# Editing a nanobody against a Pseudomonas PtrA-domain protein

The target was the co-regulatory protein PtrA N-terminal domain-containing protein from an unclassified Pseudomonas.

Target sequence: MNHFKSVLLAGAMLLSSTVYAEGGGDRTFAHIEELMRMQQASAMMLTDIEKMPKKDQAPMVGEHMKMLGDVMDQLSKATPDTAMSDKDKMVWMQKHQAIVADVLSQMRREHAMMFSLSHNLN

Starting nanobody, numbered sequentially along the chain: QVQLQESGGGLVQAGGSLRLSCAASGNTSRLYVMGWYRQAPGKEREFVAAIVWSGGAVYADSVKGRFTISRDNAKNTVYLQMNSLKPEDTAVYYCASIDRRYWGQGTQVTVSS

Computed backbone of the complex, before any changes:
């Protein structure tokens, strides 16, 4: 079945609204764990950018900021299913908090890179 | 515009191996992080693996140790080596950019017992 590909594969919004709308109804940990994978990948991407020559870093940090912004937006809207056990809610909140903490760390790294790039352009 | 094309799917017996390829064409400058997803009949799409430009990789727990994602940046191609295949690995496998903006058409992998 190719509904997945035909519905929202084009453009910048592939499945983003579908993922958002289905967070509470499908699998309670699936959405938060996908956000964790995106956060892990964004951290590795940032490490790659930090190793690039500075002339290449500027456009790449902008792309990273967009990716991280999508993760941040989804994190701010994510909530645990109210039907979860207390144990499962605690696990969910620990995952959410860990992702938030790493996103904040990546933002600090972006800021440091942007400051360095600003000095080189002056 | 980016086009992604998967290949390498097929029918294989449990315990066997397959290697999937994902060739990218067009403006590939946005493909710093690429991933594989899969969707079994009647189930939601699930994450399989992702790889960054330098070769660093993340995996879903269900495939870790059995699947290996790799890439050849000169060819703009990403690979998924799938070993020790199980019937529960049966799915359509999709290549995608990690921001999920670009998707391939999918390639069927069927693992028989």
């Amino acid at each position: 079945m190719n509904h997945f590909k035909s519905v929202l594969l084009a453009g910048a919004m592939l499945l983003s609204s579908t993922v958002y709308a289905e967070g509470g109804g499908d699998r309670t940990f699936a959405h938060i764990e996908e956000l964790m994978r995106m956060q892990q990948a964004s951290a590795m991407m940032l490490t790659d950018i930090e190793k690039m020559p500075k002339k290449d870093q500027a456009p790449m940090v902008g792309e990273h900021m967009k990716m991280l912004g999508d993760v941040m937006d989804q994190l701010s809207k994510a909530t645990p299913d109210t039907a979860m056990s207390d144990k499962d809610k605690m696990v969910w909140m620990q995952k959410h908090q860990a992702i938030v903490a790493d996103v904040l760390s990546q933002m600090r790294r972006e800021h440091a890179m942007m400051f360095s790039l600003s000095h080189n352009l002056n | 515009q980016v086009q992604l094309q998967e290949s390498g799917g097929g029918l294989v017996q449990a315990g066997g191996s397959l290697r999937l390829s994902c060739a990218a064409s067009g403006n590939t400058s946005r493909l710093y992080v690429m991933g594989w997803y899969r969707q079994a009949p009647g189930k939601e799409r699930e994450f399989v693996a992702a790889i960054v430009w330098s070769g660093g990789a993340v995996y879903a727990d269900s495939v870790k140790g059995r699947f290996t994602i790799s890439r050849d940046n000169a060819k703009n191609t990403v690979y998924l080596q799938m070993n020790s295949l199980k019937p529960e690995d049966t799915a359509v496998y999709y290549c995608a950019s990690i921001d999920r903006r670009y998707w391939g058409q999918g390639t069927q992998v069927t693992v028989s017992s």

All complex structures were predicted, and effects on binding were computed from those models rather than measured.

## R100M

R100M, in CDR3, was predicted to be deleterious. The arginine had formed a salt bridge with target E34, whereas methionine found no stable partner and the nanobody shifted. Losing the charge pair probably contributed, and the starting design remained the parent sequence.

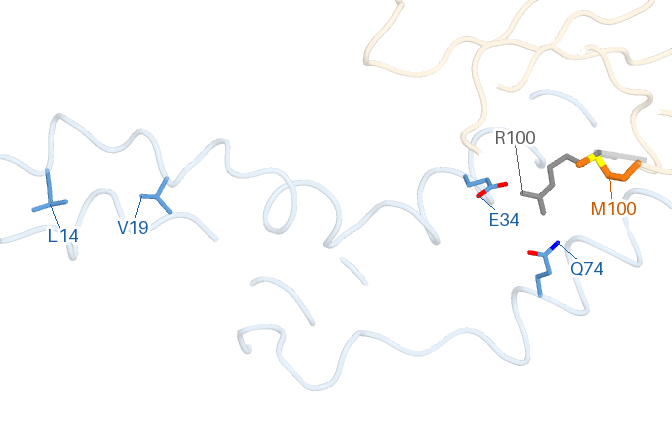
R100M with target E34 and Q74, showing the old side chain in gray, the new one in orange and target residues in blue. In every panel, a dashed line is a polar contact in that particular model; a bond that most other predictions lack is treated as absent in the text.

## G56L

G56L, in CDR2, gave a large predicted loss. The glycine had only grazed target M44, and the mutant could not be placed reliably on the target. The loop may need the small size or backbone freedom of glycine here.

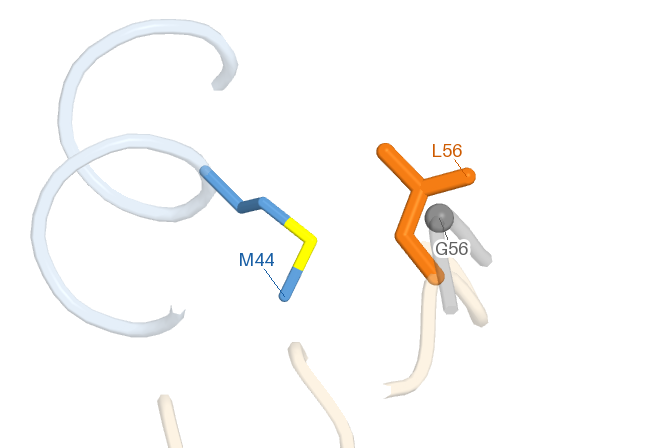
G56L with target M44.

## R30D/Y59E

Predicted binding was greatly reduced by R30D/Y59E. In CDR1, R30 had paired with target E63, while Y59 in CDR2 had only brushed target R37. No dependable binding mode emerged. An aspartate near E63 could be repelled, but the effects of the two edits could not be separated.

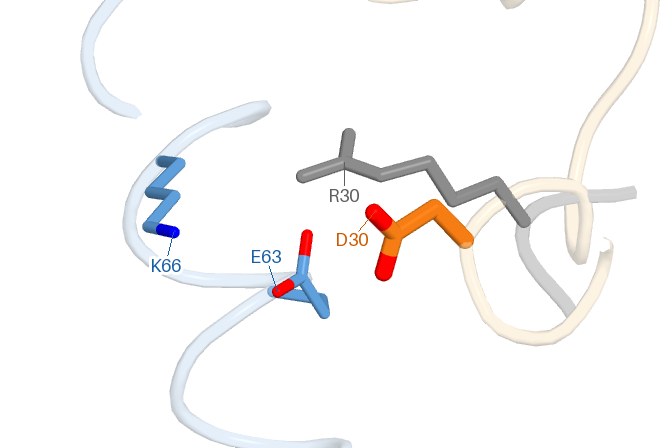
R30D with target E63 and K66.

## V58F

V58F, in CDR2, produced a predicted loss. Valine had rested against target M44, and phenylalanine reached target Q40 and A41 as well. The nanobody moved, however, suggesting that the ring made its extra contacts at the expense of the overall fit.

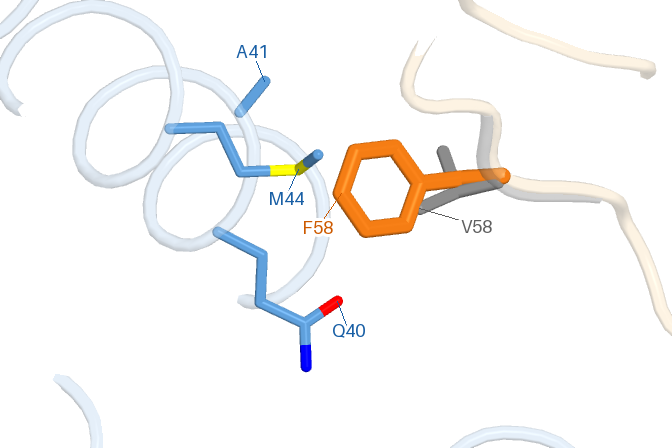
V58F with target Q40, A41 and M44, the old binder overlaid on the new pose.

## Y32L/R101I

Y32L/R101I reduced predicted binding. In CDR1, L32 kept the tyrosine's contacts with target M45 and M60 and added target I49 and M52. CDR3 position 101 had no consistent partner before or after. The nanobody shifted and its R100 lost the salt bridge to target E34, which may have outweighed the added hydrophobic contact.

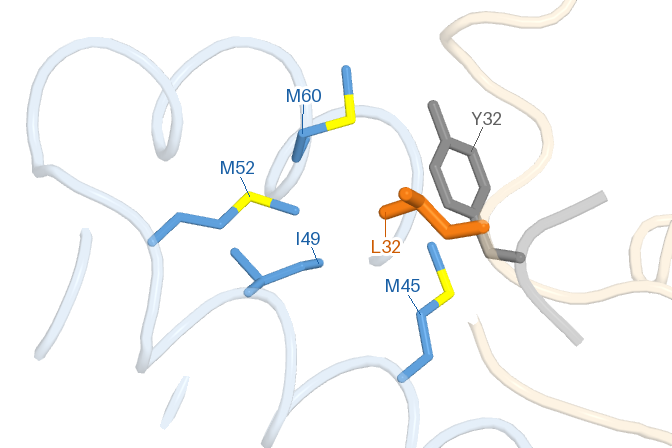
Y32L with target M45, I49, M52 and M60.

## R30G

R30G was predicted to be neutral and was not retained. Glycine gave up the packing and salt bridge with target E63, and the pose changed. The arginine had also been close to target K66, so attraction and repulsion may have roughly cancelled.

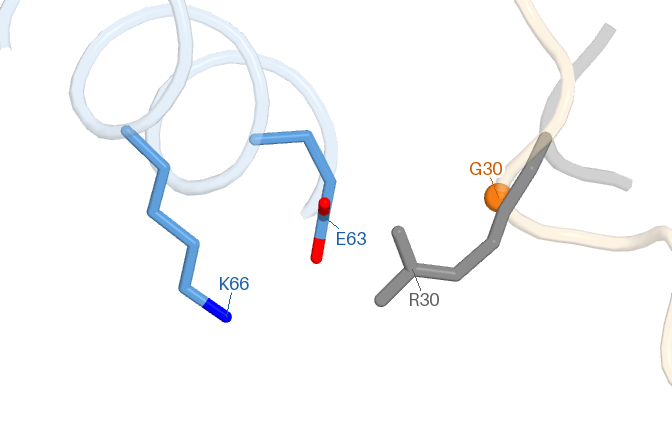
R30G with target E63 and K66.

## V58E

V58E was predicted to be strongly deleterious. Valine's hydrophobic contact with target M44 gave way to a complex with no well-defined arrangement. A likely reason is the cost of stripping water from a carboxylate beside a nonpolar side chain.

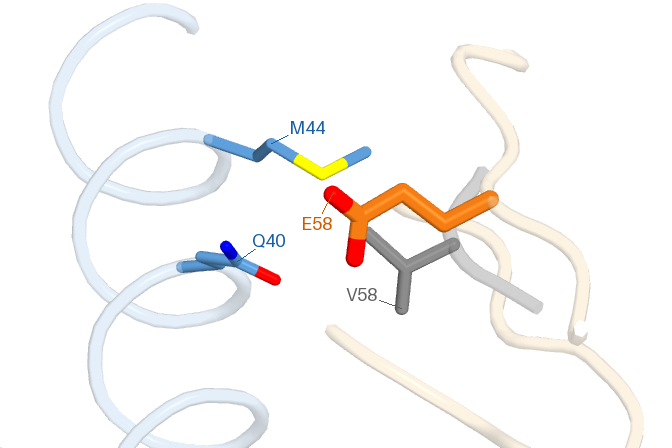
V58E with target Q40 and M44.

## V33L

A predicted loss followed V33L in CDR1. Leucine kept valine's contact with target M45 and extended to target A41 and M67, while binder V52 also reached M45. As with V58F, a larger side chain touched more of the target but displaced the nanobody, perhaps because space was limited.

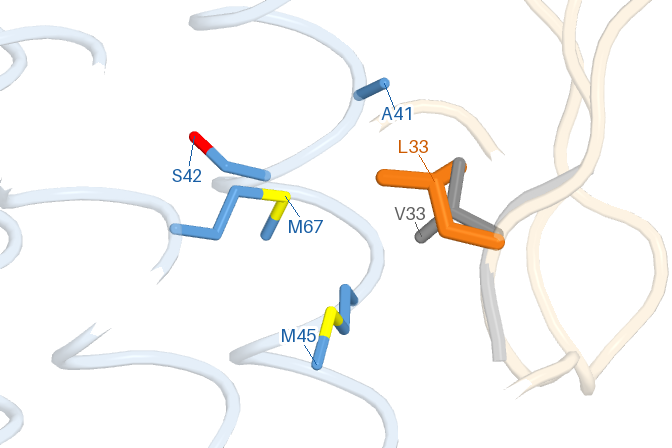
V33L with target A41, M45 and M67, the old binder overlaid on the new pose.

## I98L

I98L, in CDR3, was predicted to be beneficial. Isoleucine had lain against target M67, and leucine held that contact while also reaching target M38. Moving the branch point appeared to suit these methionines without adding volume. This mutant became the parent sequence.

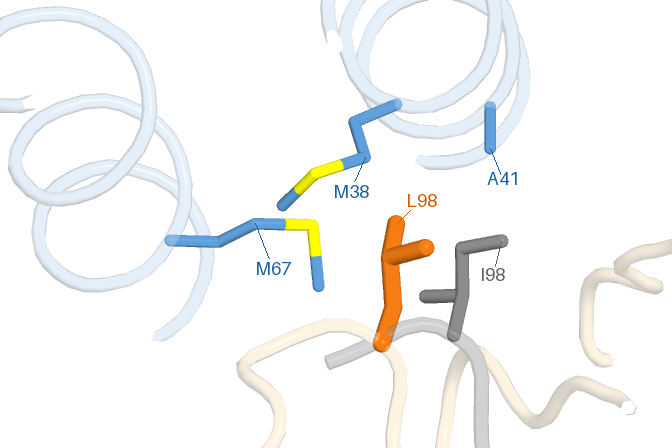
I98L with target M38, A41 and M67.

## S54H

S54H, in CDR2, caused a large predicted loss. Serine had hydrogen-bonded to target D48 through both backbone and side chain, and the mutant had no reliable placement. The imidazole ring may have been too bulky for such a close polar contact.

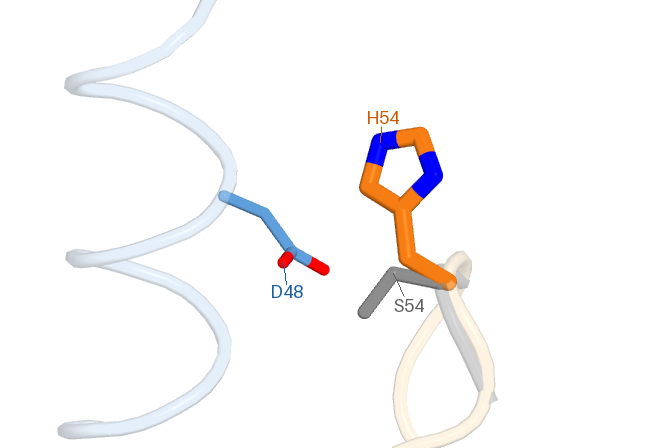
S54H with target D48, the mutant overlaid on the earlier design's pose.

## G56Y/L98F

G56Y/L98F sharply reduced predicted binding. G56 had made only glancing contact with target M44, and L98 had lain against target M38 and M67. With aromatic rings at both positions, the binding mode became uncertain. The earlier G56L result suggested that replacing the glycine could suffice, leaving the effect of L98F unknown.

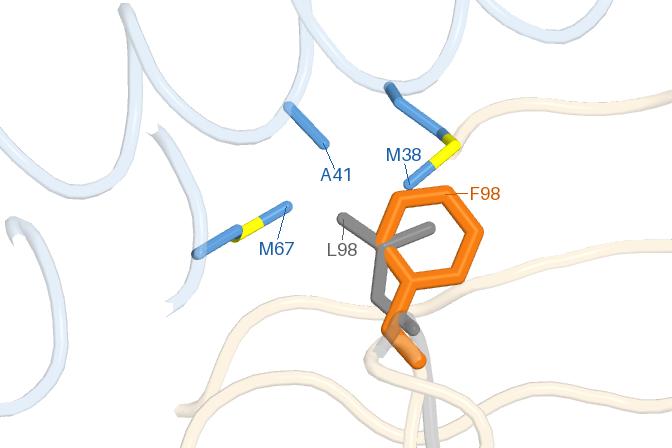
L98F with target M38, A41 and M67.

## S54R

S54R was predicted to be strongly deleterious. Arginine could in principle have replaced serine's hydrogen bonds to target D48 with a salt bridge, but no convincing complex was obtained. Together with S54H, this suggested that size and hydrogen-bond geometry mattered more here than complementary charge.

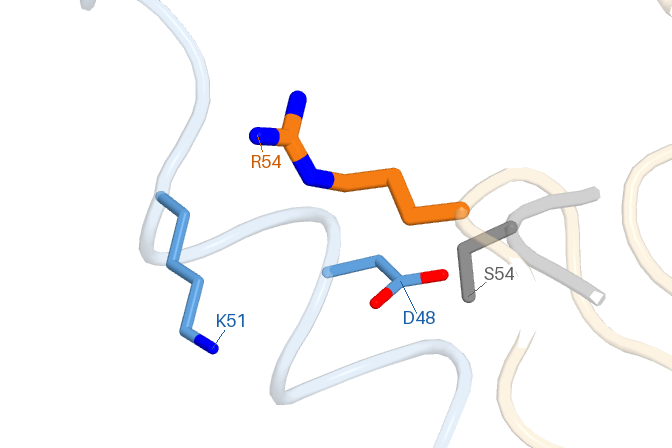
S54R with target D48 and K51.

## D99T

D99T, in CDR3, gave a large predicted gain. Aspartate had only skimmed target D70, whereas threonine settled against target M45 and M67. Removing a negative charge and adding a methyl group plausibly let the loop sit on this hydrophobic surface.

The nanobody also repositioned. Its R100 gave up target E34 and Q74 for a salt bridge with target E63, which binder Y32 now touched too. Framework Y37 met target E34, and L98 lost contact with target M38. The edit joined I98L in the parent sequence.

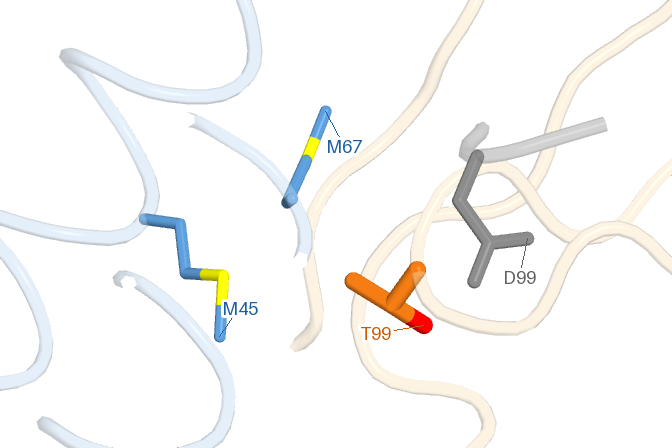
D99T with target M45 and M67, the old binder overlaid on the new pose.

## V52L/W53R

Predicted binding was improved by V52L/W53R in CDR2. L52 kept valine's contacts with target M44 and M45 but not A41. W53 had scarcely reached target D48, and R53 had no lasting partner.

Elsewhere, binder Y32 left target E63, hydrogen-bonded to target D48 and contacted target M52, while binder V58 gained target A41. The benefit may therefore have been indirect, and it could not be assigned to either edit alone. Both entered the parent sequence.

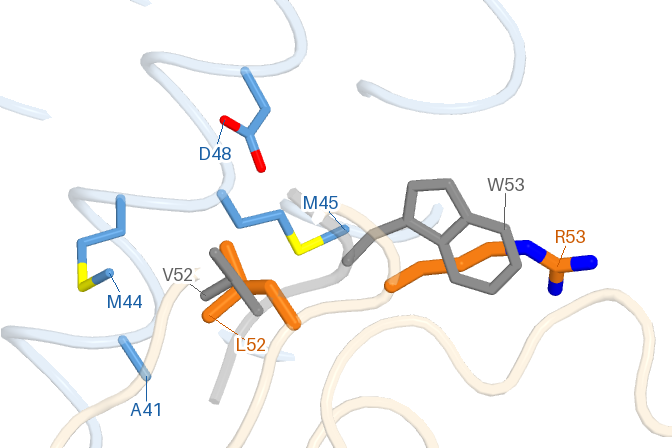
V52L/W53R with target A41, M44, M45 and D48.

## Y32L/R100D

Y32L/R100D led to a large predicted loss. The edits removed the ring that had lain against target M45, M52 and M60, took away the tyrosine hydroxyl, and reversed the charge facing target E63. Either edit could explain why the mutant lacked a trustworthy placement.

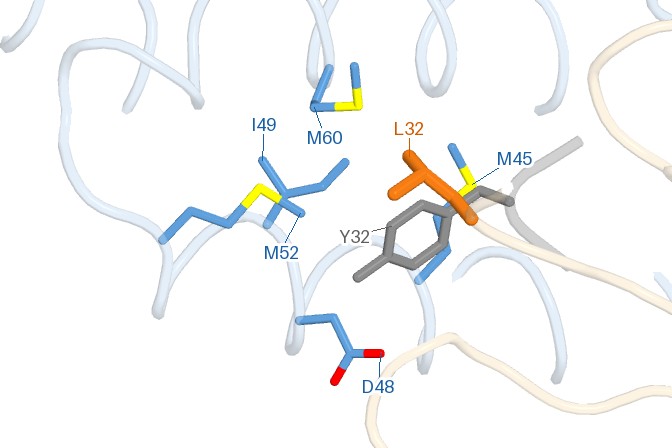
Y32L with target M45, D48, M52 and M60.

## R100Y

With R100Y, predicted binding was greatly reduced. Tyrosine replaced the salt bridge to target E63 with a hydrogen bond and leaned on E63 and target K66. The nanobody shifted, and its framework E44 moved away from target D26. Relieving that like-charge pair, and the one between R100 and K66, apparently did not make up for the salt bridge.

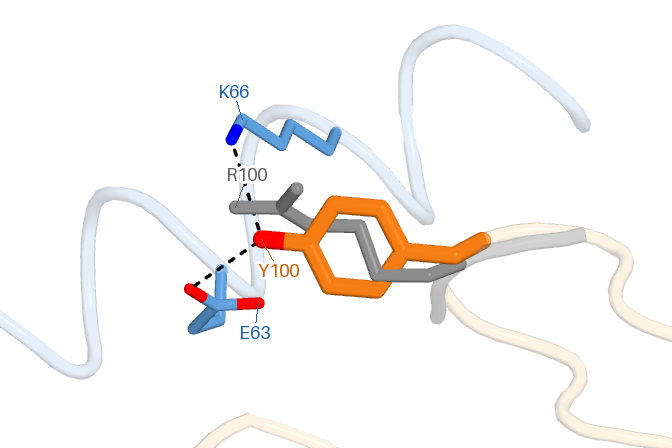
R100Y with target E63 and K66, the old binder overlaid on the new pose.

## L98I

The reversion L98I was predicted to be strongly deleterious. Isoleucine kept the contact with target M67 and added target M38 in a shifted pose, so the contacts did not explain the result. Leucine was favored in both backgrounds, which pointed to side-chain shape rather than to reaching M38.

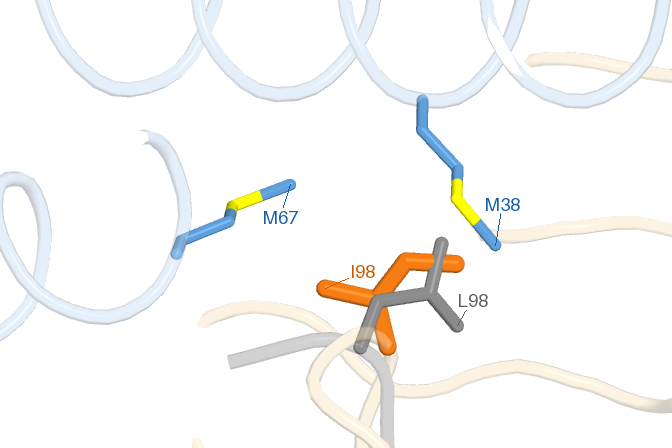
L98I with target M38 and M67.

## Y32F/L98I

A large predicted loss accompanied Y32F/L98I. Phenylalanine lacked the hydroxyl of Y32, which had hydrogen-bonded to target D48, and isoleucine changed the branching against target M67. The complex could not be modelled with confidence. Since L98I alone had been very costly, the value of the hydroxyl remained unresolved.

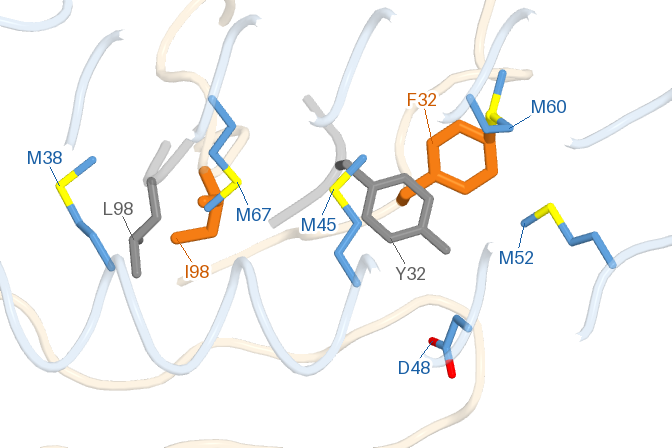
Y32F/L98I with target M38, M45, D48, M52, M60 and M67.

## S54T/V58T

S54T/V58T greatly reduced predicted binding. S54 had hydrogen-bonded to target D48 and V58 had nestled against target R37, A41 and M44, but the mutant's placement was uncertain. An extra methyl group could have crowded the first site, or a hydroxyl could have disturbed the second.

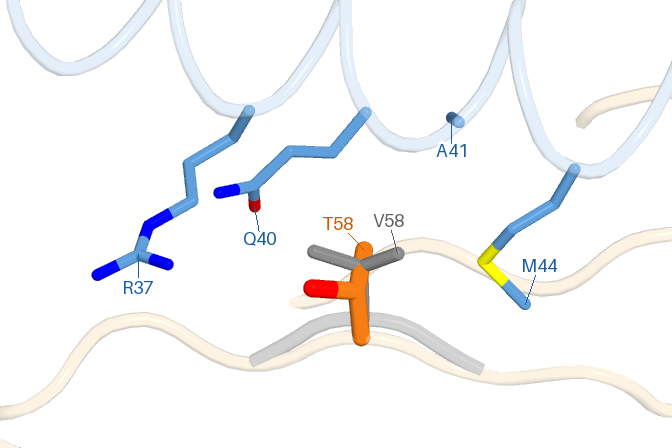
V58T with target R37, A41 and M44, the mutant overlaid on the earlier design's pose.

## V52L/W53R/I98L/D99T

The best design carried V52L/W53R/I98L/D99T. It showed a large predicted gain over the starting nanobody, and its interface was modelled with confidence.

Final sequence: QVQLQESGGGLVQAGGSLRLSCAASGNTSRLYVMGWYRQAPGKEREFVAAILRSGGAVYADSVKGRFTISRDNAKNTVYLQMNSLKPEDTAVYYCASLTRRYWGQGTQVTVSS

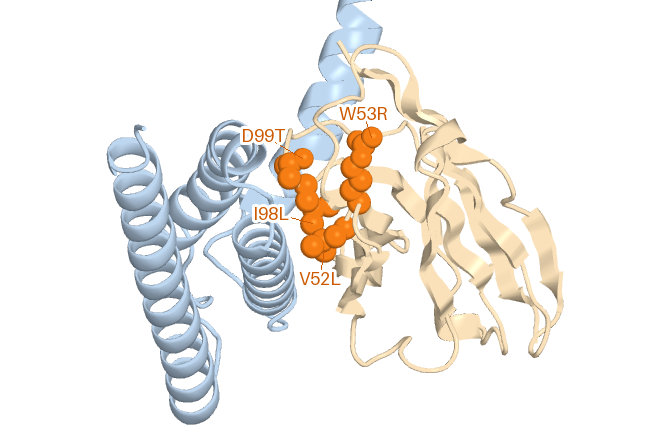
The final complex, with the target in pale blue, the binder in pale orange and side chains that differ from the start as orange spheres.

## What the predictions favored

The predictions favored a close fit to the methionines on the target's helices. Binder V33, L52, V58, L98 and T99 together covered target M44, M45 and M67 with small or medium uncharged side chains, while Y32 spanned target M45, M52 and M60. Single edits supported valine at binder positions 33 and 58, leucine over isoleucine at 98, and threonine over aspartate at 99.

Polar contacts surrounded this patch. Binder Y32 and S54 hydrogen-bonded to target D48, with the small serine preferred at 54. Arginine was preferred at binder position 100 whether it paired with target E34 or, later, E63. Binder R101 formed a salt bridge with target D70. In the framework, Y37, R45 and F47 engaged target E34, and F47 and D61 met target R37, though none of these framework residues was edited. Binder R30 also paired with target E63 but had been dispensable in the starting design.

The models disfavored extra bulk at binder positions 33, 54, 56 and 58, a negative charge at 58, and replacement of R100. Y32 was changed only alongside other edits, so the case for keeping it was less direct. Added contacts alone were a poor guide, since several edited side chains touched more target residues while predicted binding fell.